Scientist: The site on the ATP-dependent Clp protease adaptor ClpS is mostly helical, with leucine, methionine and aromatic side chains lying among charged ones. How does a small binder cover the greasy parts while accommodating the charges?

The target is MARGRMDGMTERPEGQTGPRKSGPRVDRPWKVILYNDDVHKFEDVVRQVRKATGFSLLRAMEITYVAHNVGEAVVYEGAFIDCVQVADELRKAGLSARIFG

The starting 65-residue minibinder is MSREQLEKAKKLFRELYKKKEKATSESQRLAVLRKFVKEAEENGFSDEMIIFLFEEIIKVIKKKR

The predicted pose of the binder on its target:
Amino acid sequence: MARGRMDGMTERPEGQTGPRKSGPRVDRPWKVILYNDDVHKFEDVVRQVRKATGFSLLRAMEITYVAHNVGEAVVYEGAFIDCVQVADELRKAGLSARIFG
Amino acid sequence: MSREQLEKAKKLFRELYKKKEKATSESQRLAVLRKFVKEAEENGFSDEMIIFLFEEIIKVIKKKR
């Protein structure tokens, strides 16, 4: 009984609760970039970004505003297959989108 | 949403945009957008109405003459 305690180093294993980082992040997610065009109305682009991503109104409006003012914006970051789906939806709407990774 | 609420939102956004010219900060443009959306949502505006109002405000701002 007592021998095991002295031997086992009763220090806690790492089993803590709450927010935790499970190790280093080494990979880079893929990105979908939306480019500005002067053909589509702001409202239409916001609608298409929301449809493609499922993002909130505010986030989609921010993305659209950045694309309009800067010339391009990151619409989505994540797994390649999800980026393909997002870019495909945007392109079907006639918007200019590219995947980078 | 009433017509008076709509004009109040337009007035607020235009006033903040005018101040942007004096402050000359790109982050301030995004702050104006965030504030507008936040206030419109708090006043019960629908998503479609918020987008429509913002587009109308942008048209006024882009119209240079």
């Amino acid at each position: 009984m007592a021998r095991g305690r002295m031997d086992g180093m009763t220090e806690r294993p790492e089993g803590q609760t709450g927010p935790r980082k499970s190790g280093p992040r080494v990979d880079r997610p893929w990105k979908v970039i939306l480019y500005n065009d002067d053909v589509h109305k702001f409202e239409d682009v916001v609608r298409q970004v929301r449809k493609a991503t499922g993002f909130s109104l505010l986030r989609a409006m921010e993305i659209t505003y950045v694309a309009h003012n800067v010339g391009e914006a990151v619409v989505y970051e994540g797994a390649f297959i999800d980026c393909v789906q997002v870019a495909d939806e945007l392109r079907k709407a006639g918007l200019s989108a590219r995947i980078f990774g | 949403m009433s017509r008076e609420q709509l004009e109040k939102a337009k007035k607020l956004f235009r006033e903040l945009y005018k101040k942007k010219e004096k402050a000359t900060s790109e982050s301030q443009r995004l702050a104006v957008l965030r504030k507008f959306v936040k206030e419109a949502e708090e006043n019960g505006f629908s998503d479609e109405m918020i987008i429509f109002l913002f587009e109308e405000i942008i048209k006024v701002i882009k119209k240079k003459r």

Colleague: Every structure and binding outcome here is computed, not measured. The binder starts with its second helix against the target's Leu58, Met61, Glu62 and Tyr65, and its third over Phe42, Val46, Leu57 and Met61. Binder Arg34 forms a salt bridge with target Glu62, and binder Asp47 with target Arg50.

Scientist: What does mutating the binder with E26L do?

Colleague: It is predicted to strengthen binding and becomes the running best. Glu26, in the second helix, has no steady target contact, whereas leucine packs against the target's Tyr65. A nonpolar side chain probably suits that ring better than a carboxylate, which prefers water.

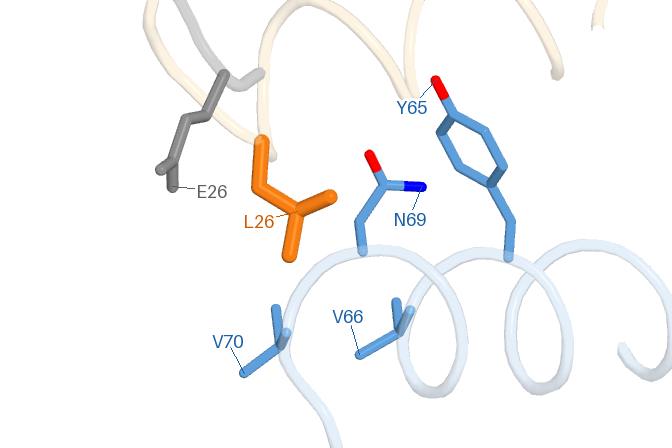
E26L near target Tyr65 and Asn69, with the old side chain gray, the new one orange and target residues blue. Throughout, dashed lines are the polar contacts of just the one model drawn; some don't hold up in repeat predictions, and the text doesn't count them.

Scientist: What about K20Y+I50Y?

Colleague: That variant is far less likely to bind, by the model, and is dropped. In the running best, Lys20 in the first helix hydrogen-bonds to target Tyr65, and Ile50 in the third rests on target Leu57 and Met61. The variant has no reliable placement. A large, polar-tipped ring may fit poorly at position 50, but either mutation could be responsible.

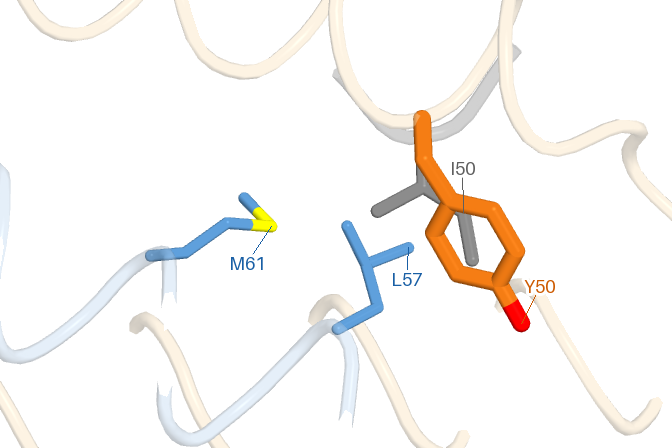
I50Y beside target Leu57 and Met61.

Scientist: And L30S+V37F?

Colleague: The calculation strongly disfavors it, so neither mutation stays. Both sit in the second helix, where Leu30 lies against target Glu62, Tyr65 and Val66, and Val37 against Leu58 and Met61. The new complex is too uncertain to read. Serine may remove nonpolar cover while phenylalanine crowds its neighbors.

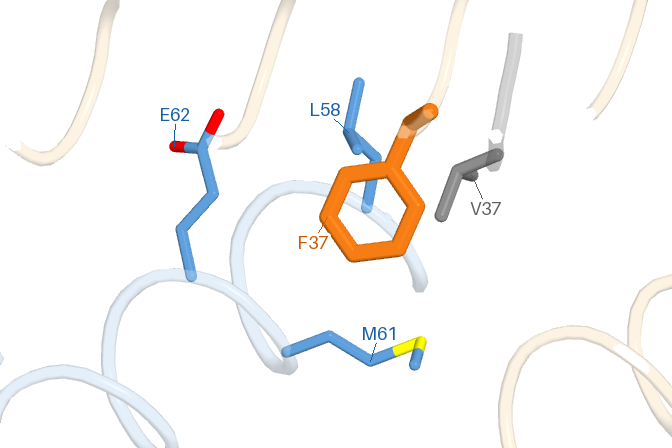
V37F with target Leu58, Met61 and Glu62.

Scientist: How does K20E+I51F+E55R fare?

Colleague: Predicted binding is about the same, and the running best stands. In the third helix, Phe51 keeps the isoleucine's contacts with target Glu43, Val46 and Leu57 and adds Met61. Glu55 sits on target Phe42 near the like-charged Glu43, while Arg55 forms a salt bridge with Glu43. Binder Glu48 also pairs with target Arg47. However, Glu20 only grazes Tyr65, without the lysine's hydrogen bond, and binder Ile58 leaves Phe42. The gains and losses may cancel.

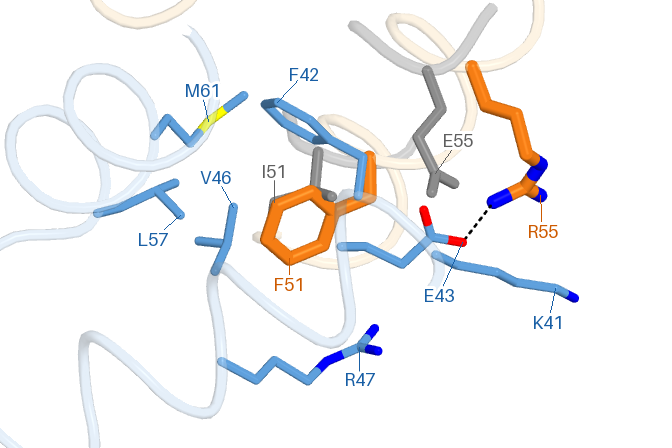
I51F and E55R near target Phe42, Glu43, Val46 and Met61.

Scientist: What happens with L26A+V37E+I50A?

Colleague: It is a much poorer predicted binder and is set aside. No dependable binding arrangement emerges. The alanines shorten side chains that cover target Tyr65, Leu57 and Met61, and glutamate puts a charge where valine meets Leu58 and Met61. Any of these could undermine the nonpolar interface.

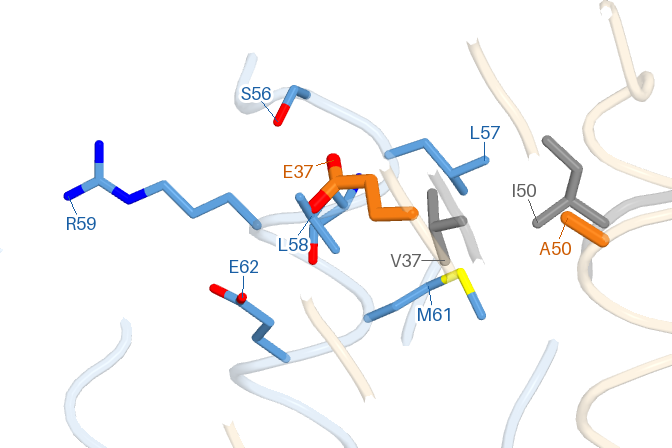
V37E and I50A near target Leu57, Leu58 and Met61, with the variant laid onto the earlier design's pose.

Scientist: And Q5L+I51V?

Colleague: This pair is expected to enhance affinity, and both mutations enter the running best. Position 5, in the first helix, has no steady target contact either way. Val51 keeps target Glu43 and Val46, gives up Leu57, and picks up Phe42 and Met61. The smaller side chain may let the helix settle differently, though Leu5 could contribute through the binder's own fold.

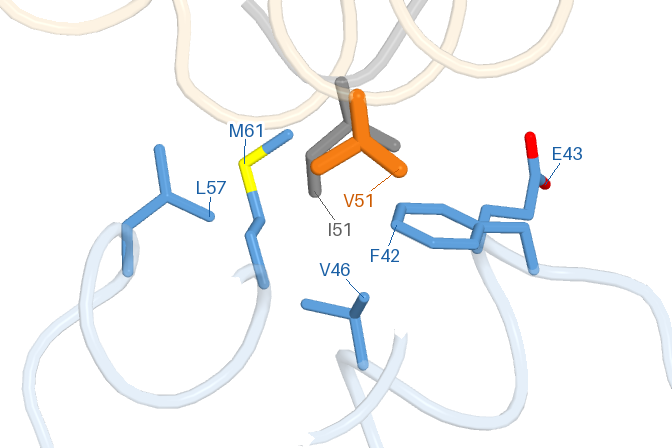
I51V among target Phe42, Glu43, Val46, Leu57 and Met61.

Scientist: What does E7R do?

Colleague: It leaves expected affinity essentially unchanged and is not kept. Neither glutamate nor arginine at this first-helix position steadily touches the target, which probably explains why reversing the charge matters so little.

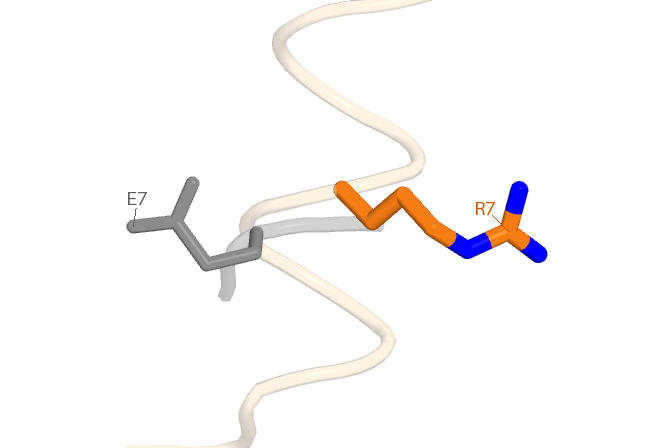
E7R, with the old binder laid onto the new pose and no target residue close enough to draw.

Scientist: How about L33R+V37M?

Colleague: Binding is predicted to weaken sharply, so the pair is discarded. Leu33, in the second helix, covers target Met61 and Glu62, alongside Val37 on Leu58 and Met61. Arginine might seem a partner for Glu62, but the variant finds no convincing position on the target. A charge over Met61 could be costly, as could the longer side chain at 37.

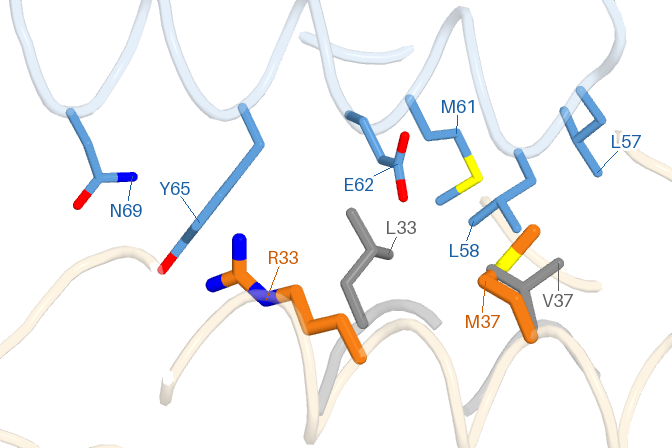
L33R and V37M near target Leu58, Met61 and Glu62, with the variant laid onto the earlier design's pose.

Scientist: What comes of S27E+N43Q+F45L?

Colleague: The calculation has no real preference, and the running best stays. Positions 27 and 43 are in the second helix and 45 is in the following loop. None makes steady target contact before or after.

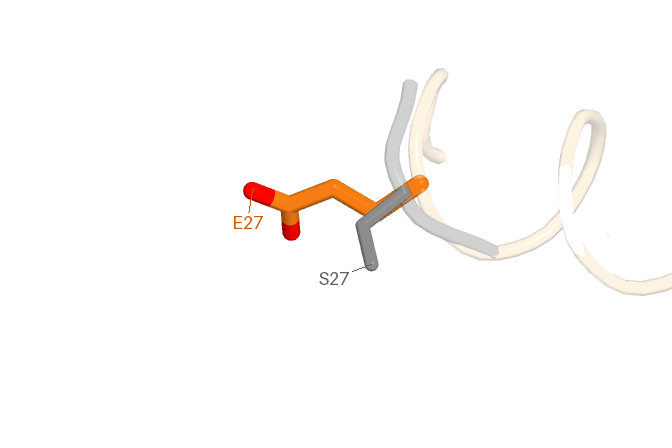
S27E, with no target residue near enough to show.

Scientist: And V37I+K62A?

Colleague: It is expected to reduce affinity greatly and is not adopted. Ile37 still meets target Leu58 and Met61, as valine does, and alanine in the third helix loses only Lys62's faint touch on target His68. Those contacts do not explain so large a drop. Isoleucine's extra carbon might strain a close fit, but that is an inference.

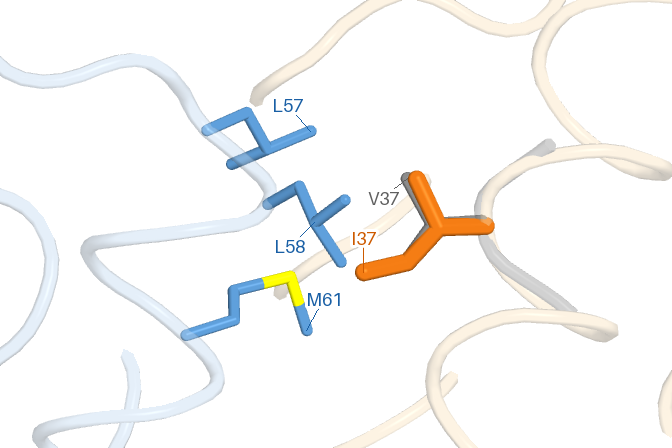
V37I against target Leu57, Leu58 and Met61.

Scientist: What about R14K+K20M+F45L?

Colleague: This is a far better predicted binder, and the whole set joins the running best. Positions 14, in the first helix, and 45 remain without steady target contact. Lys20 has none by this stage either, and Met20 just brushes target Tyr65. Meanwhile, binder Leu26 gains contact with target Asn69. These shifts seem small for the gain, so changed packing within the binder may contribute. F45L also appears in an earlier neutral variant, and no mutation here can take sole credit.

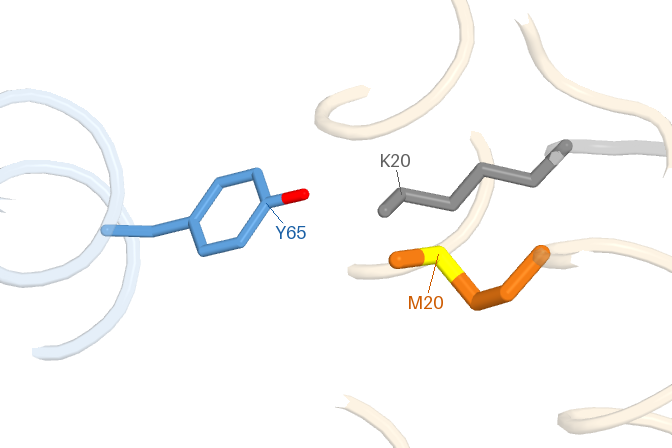
K20M near target Tyr65.

Scientist: What does E7R do on this background?

Colleague: The model finds it about as likely to bind as the running best, so Glu7 stays. Again, neither side chain has a steady partner on the target.

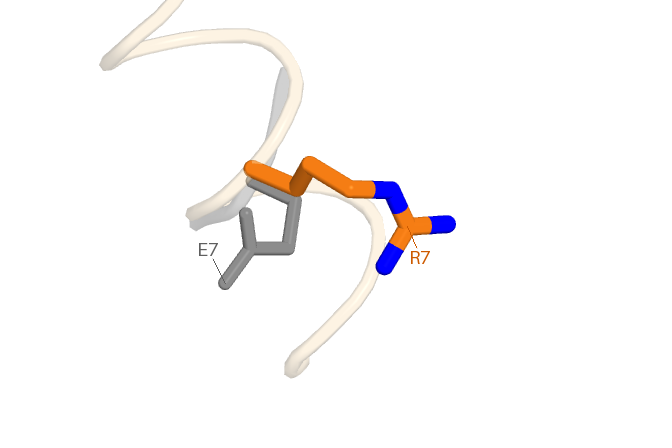
E7R, with no target residue within drawing range.

Scientist: How does K19E+R34K+K38E turn out?

Colleague: Predicted affinity holds level, and nothing is carried forward. Positions 19 and 38, in the first and second helices, reverse charge without engaging the target. Lys34 keeps the arginine's packing on target Leu58 but loses its salt bridge to Glu62, suggesting that the bridge adds little.

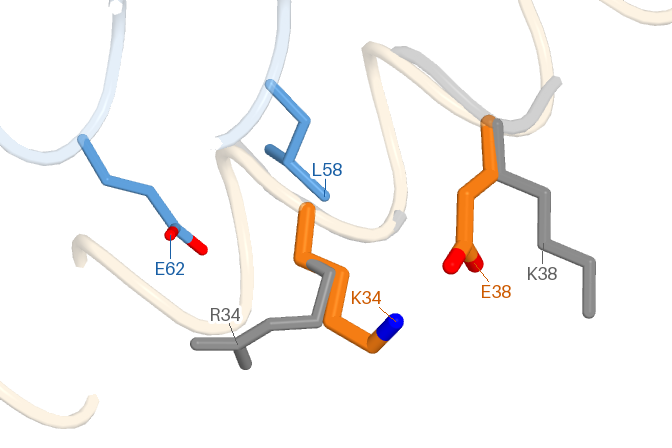
R34K and K38E near target Leu58 and Glu62.

Scientist: And E7R+R34K+K64S?

Colleague: It is neither favored nor disfavored by the calculation, so the running best is unchanged. Position 7 and position 64, in the binder's tail, have no steady target contact before or after. Lys34 again rests on target Leu58 without bridging to Glu62. Seeing this with different accompanying mutations supports the idea that the bridge is dispensable.

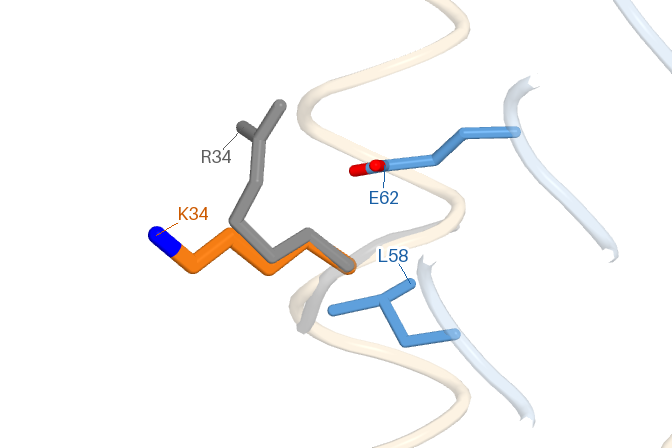
R34K beside target Leu58 and Glu62.

Scientist: What is the outcome of L30E+I50F+E55S?

Colleague: By the model, it is much less likely to bind, and it is rejected. In the running best, Leu30 contacts target Glu62 and Val66, Ile50 covers Leu57 and Met61, and Glu55 packs against Phe42 and hydrogen-bonds to its backbone. The variant cannot be placed with confidence. Glu30 may repel Glu62, Phe50 may be too bulky, and serine may be too short to reach that backbone.

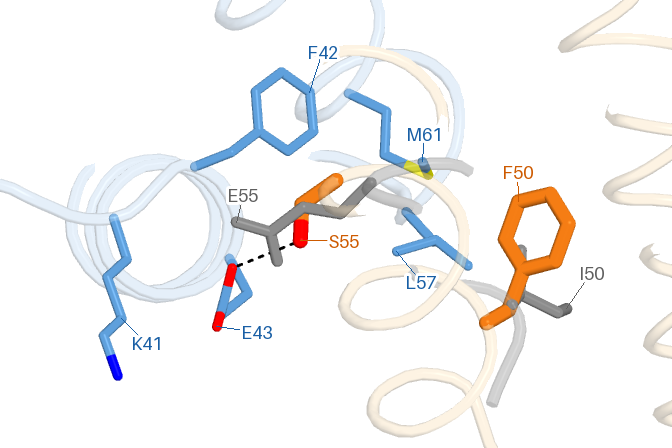
E55S and I50F with target Phe42, Glu43, Leu57 and Met61.

Scientist: What about V37I+I50Y?

Colleague: The pair is predicted to weaken binding severely and is not retained. Its docking is uncertain, so no new contacts can be trusted. Both mutations enlarge side chains that share target Met61, with Val37 also on Leu58 and Ile50 on Leu57. Crowding is a plausible cause.

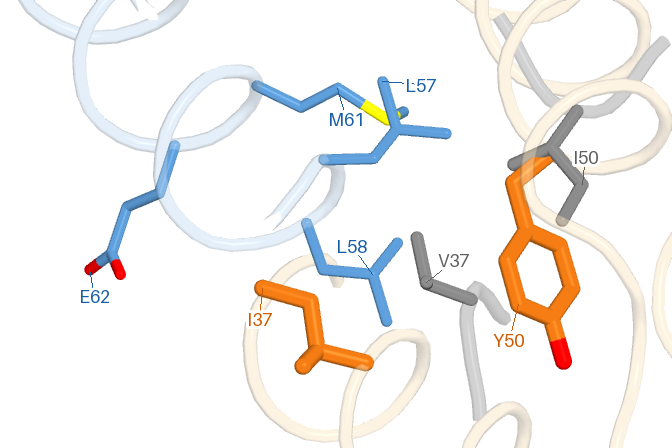
V37I and I50Y around target Leu57, Leu58 and Met61.

Scientist: Which design is best overall?

Colleague: The one carrying Q5L+R14K+K20M+E26L+F45L+I51V. It is a far better predicted binder than the start, with a confidently modelled interface.

Its sequence is MSRELLEKAKKLFKELYKKMEKATSLSQRLAVLRKFVKEAEENGLSDEMIVFLFEEIIKVIKKKR

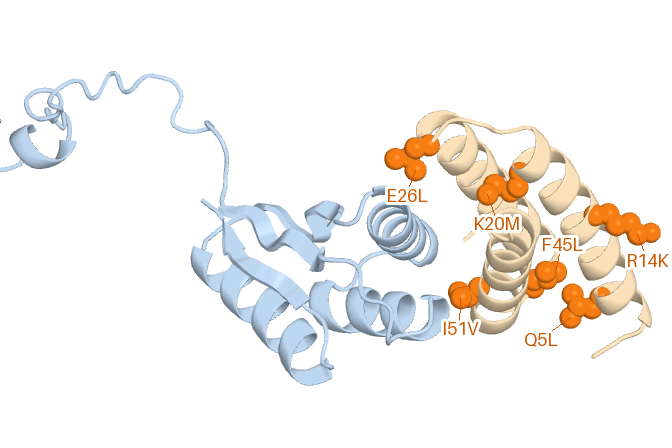
The final complex, with the target pale blue, the binder pale orange and side chains that differ from the start as orange spheres.

Scientist: So what does this target want from a binder?

Colleague: The predictions favor closely fitted nonpolar cover. On the binder's second helix, that means Leu26 against target Tyr65 and Asn69, Leu30 against Glu62 and Val66, Leu33 against Met61 and Glu62, and a compact Val37 against Leu58 and Met61. On the third, Ile50 covers target Leu57 and Met61, Val51 meets Phe42 and Met61, and binder Phe54 and Ile58, both untested, lie against Phe42 and Tyr65.

Charged side chains can border this patch. Binder Arg29 lies on target Tyr65, Asp47 pairs with target Arg50, and Glu55 reaches the backbone of Phe42. Position 34 accepts arginine or lysine, and extra salt bridges bring no evident predicted gain in the variant that forms them.

The predictions argue against polar or charged replacements at binder positions 30, 33 and 37, added bulk at 37 or 50, and trimming 50 to alanine. Those mutations always come with others, so the individual blame is uncertain, but every variant altering Val37 or Ile50 is strongly disfavored.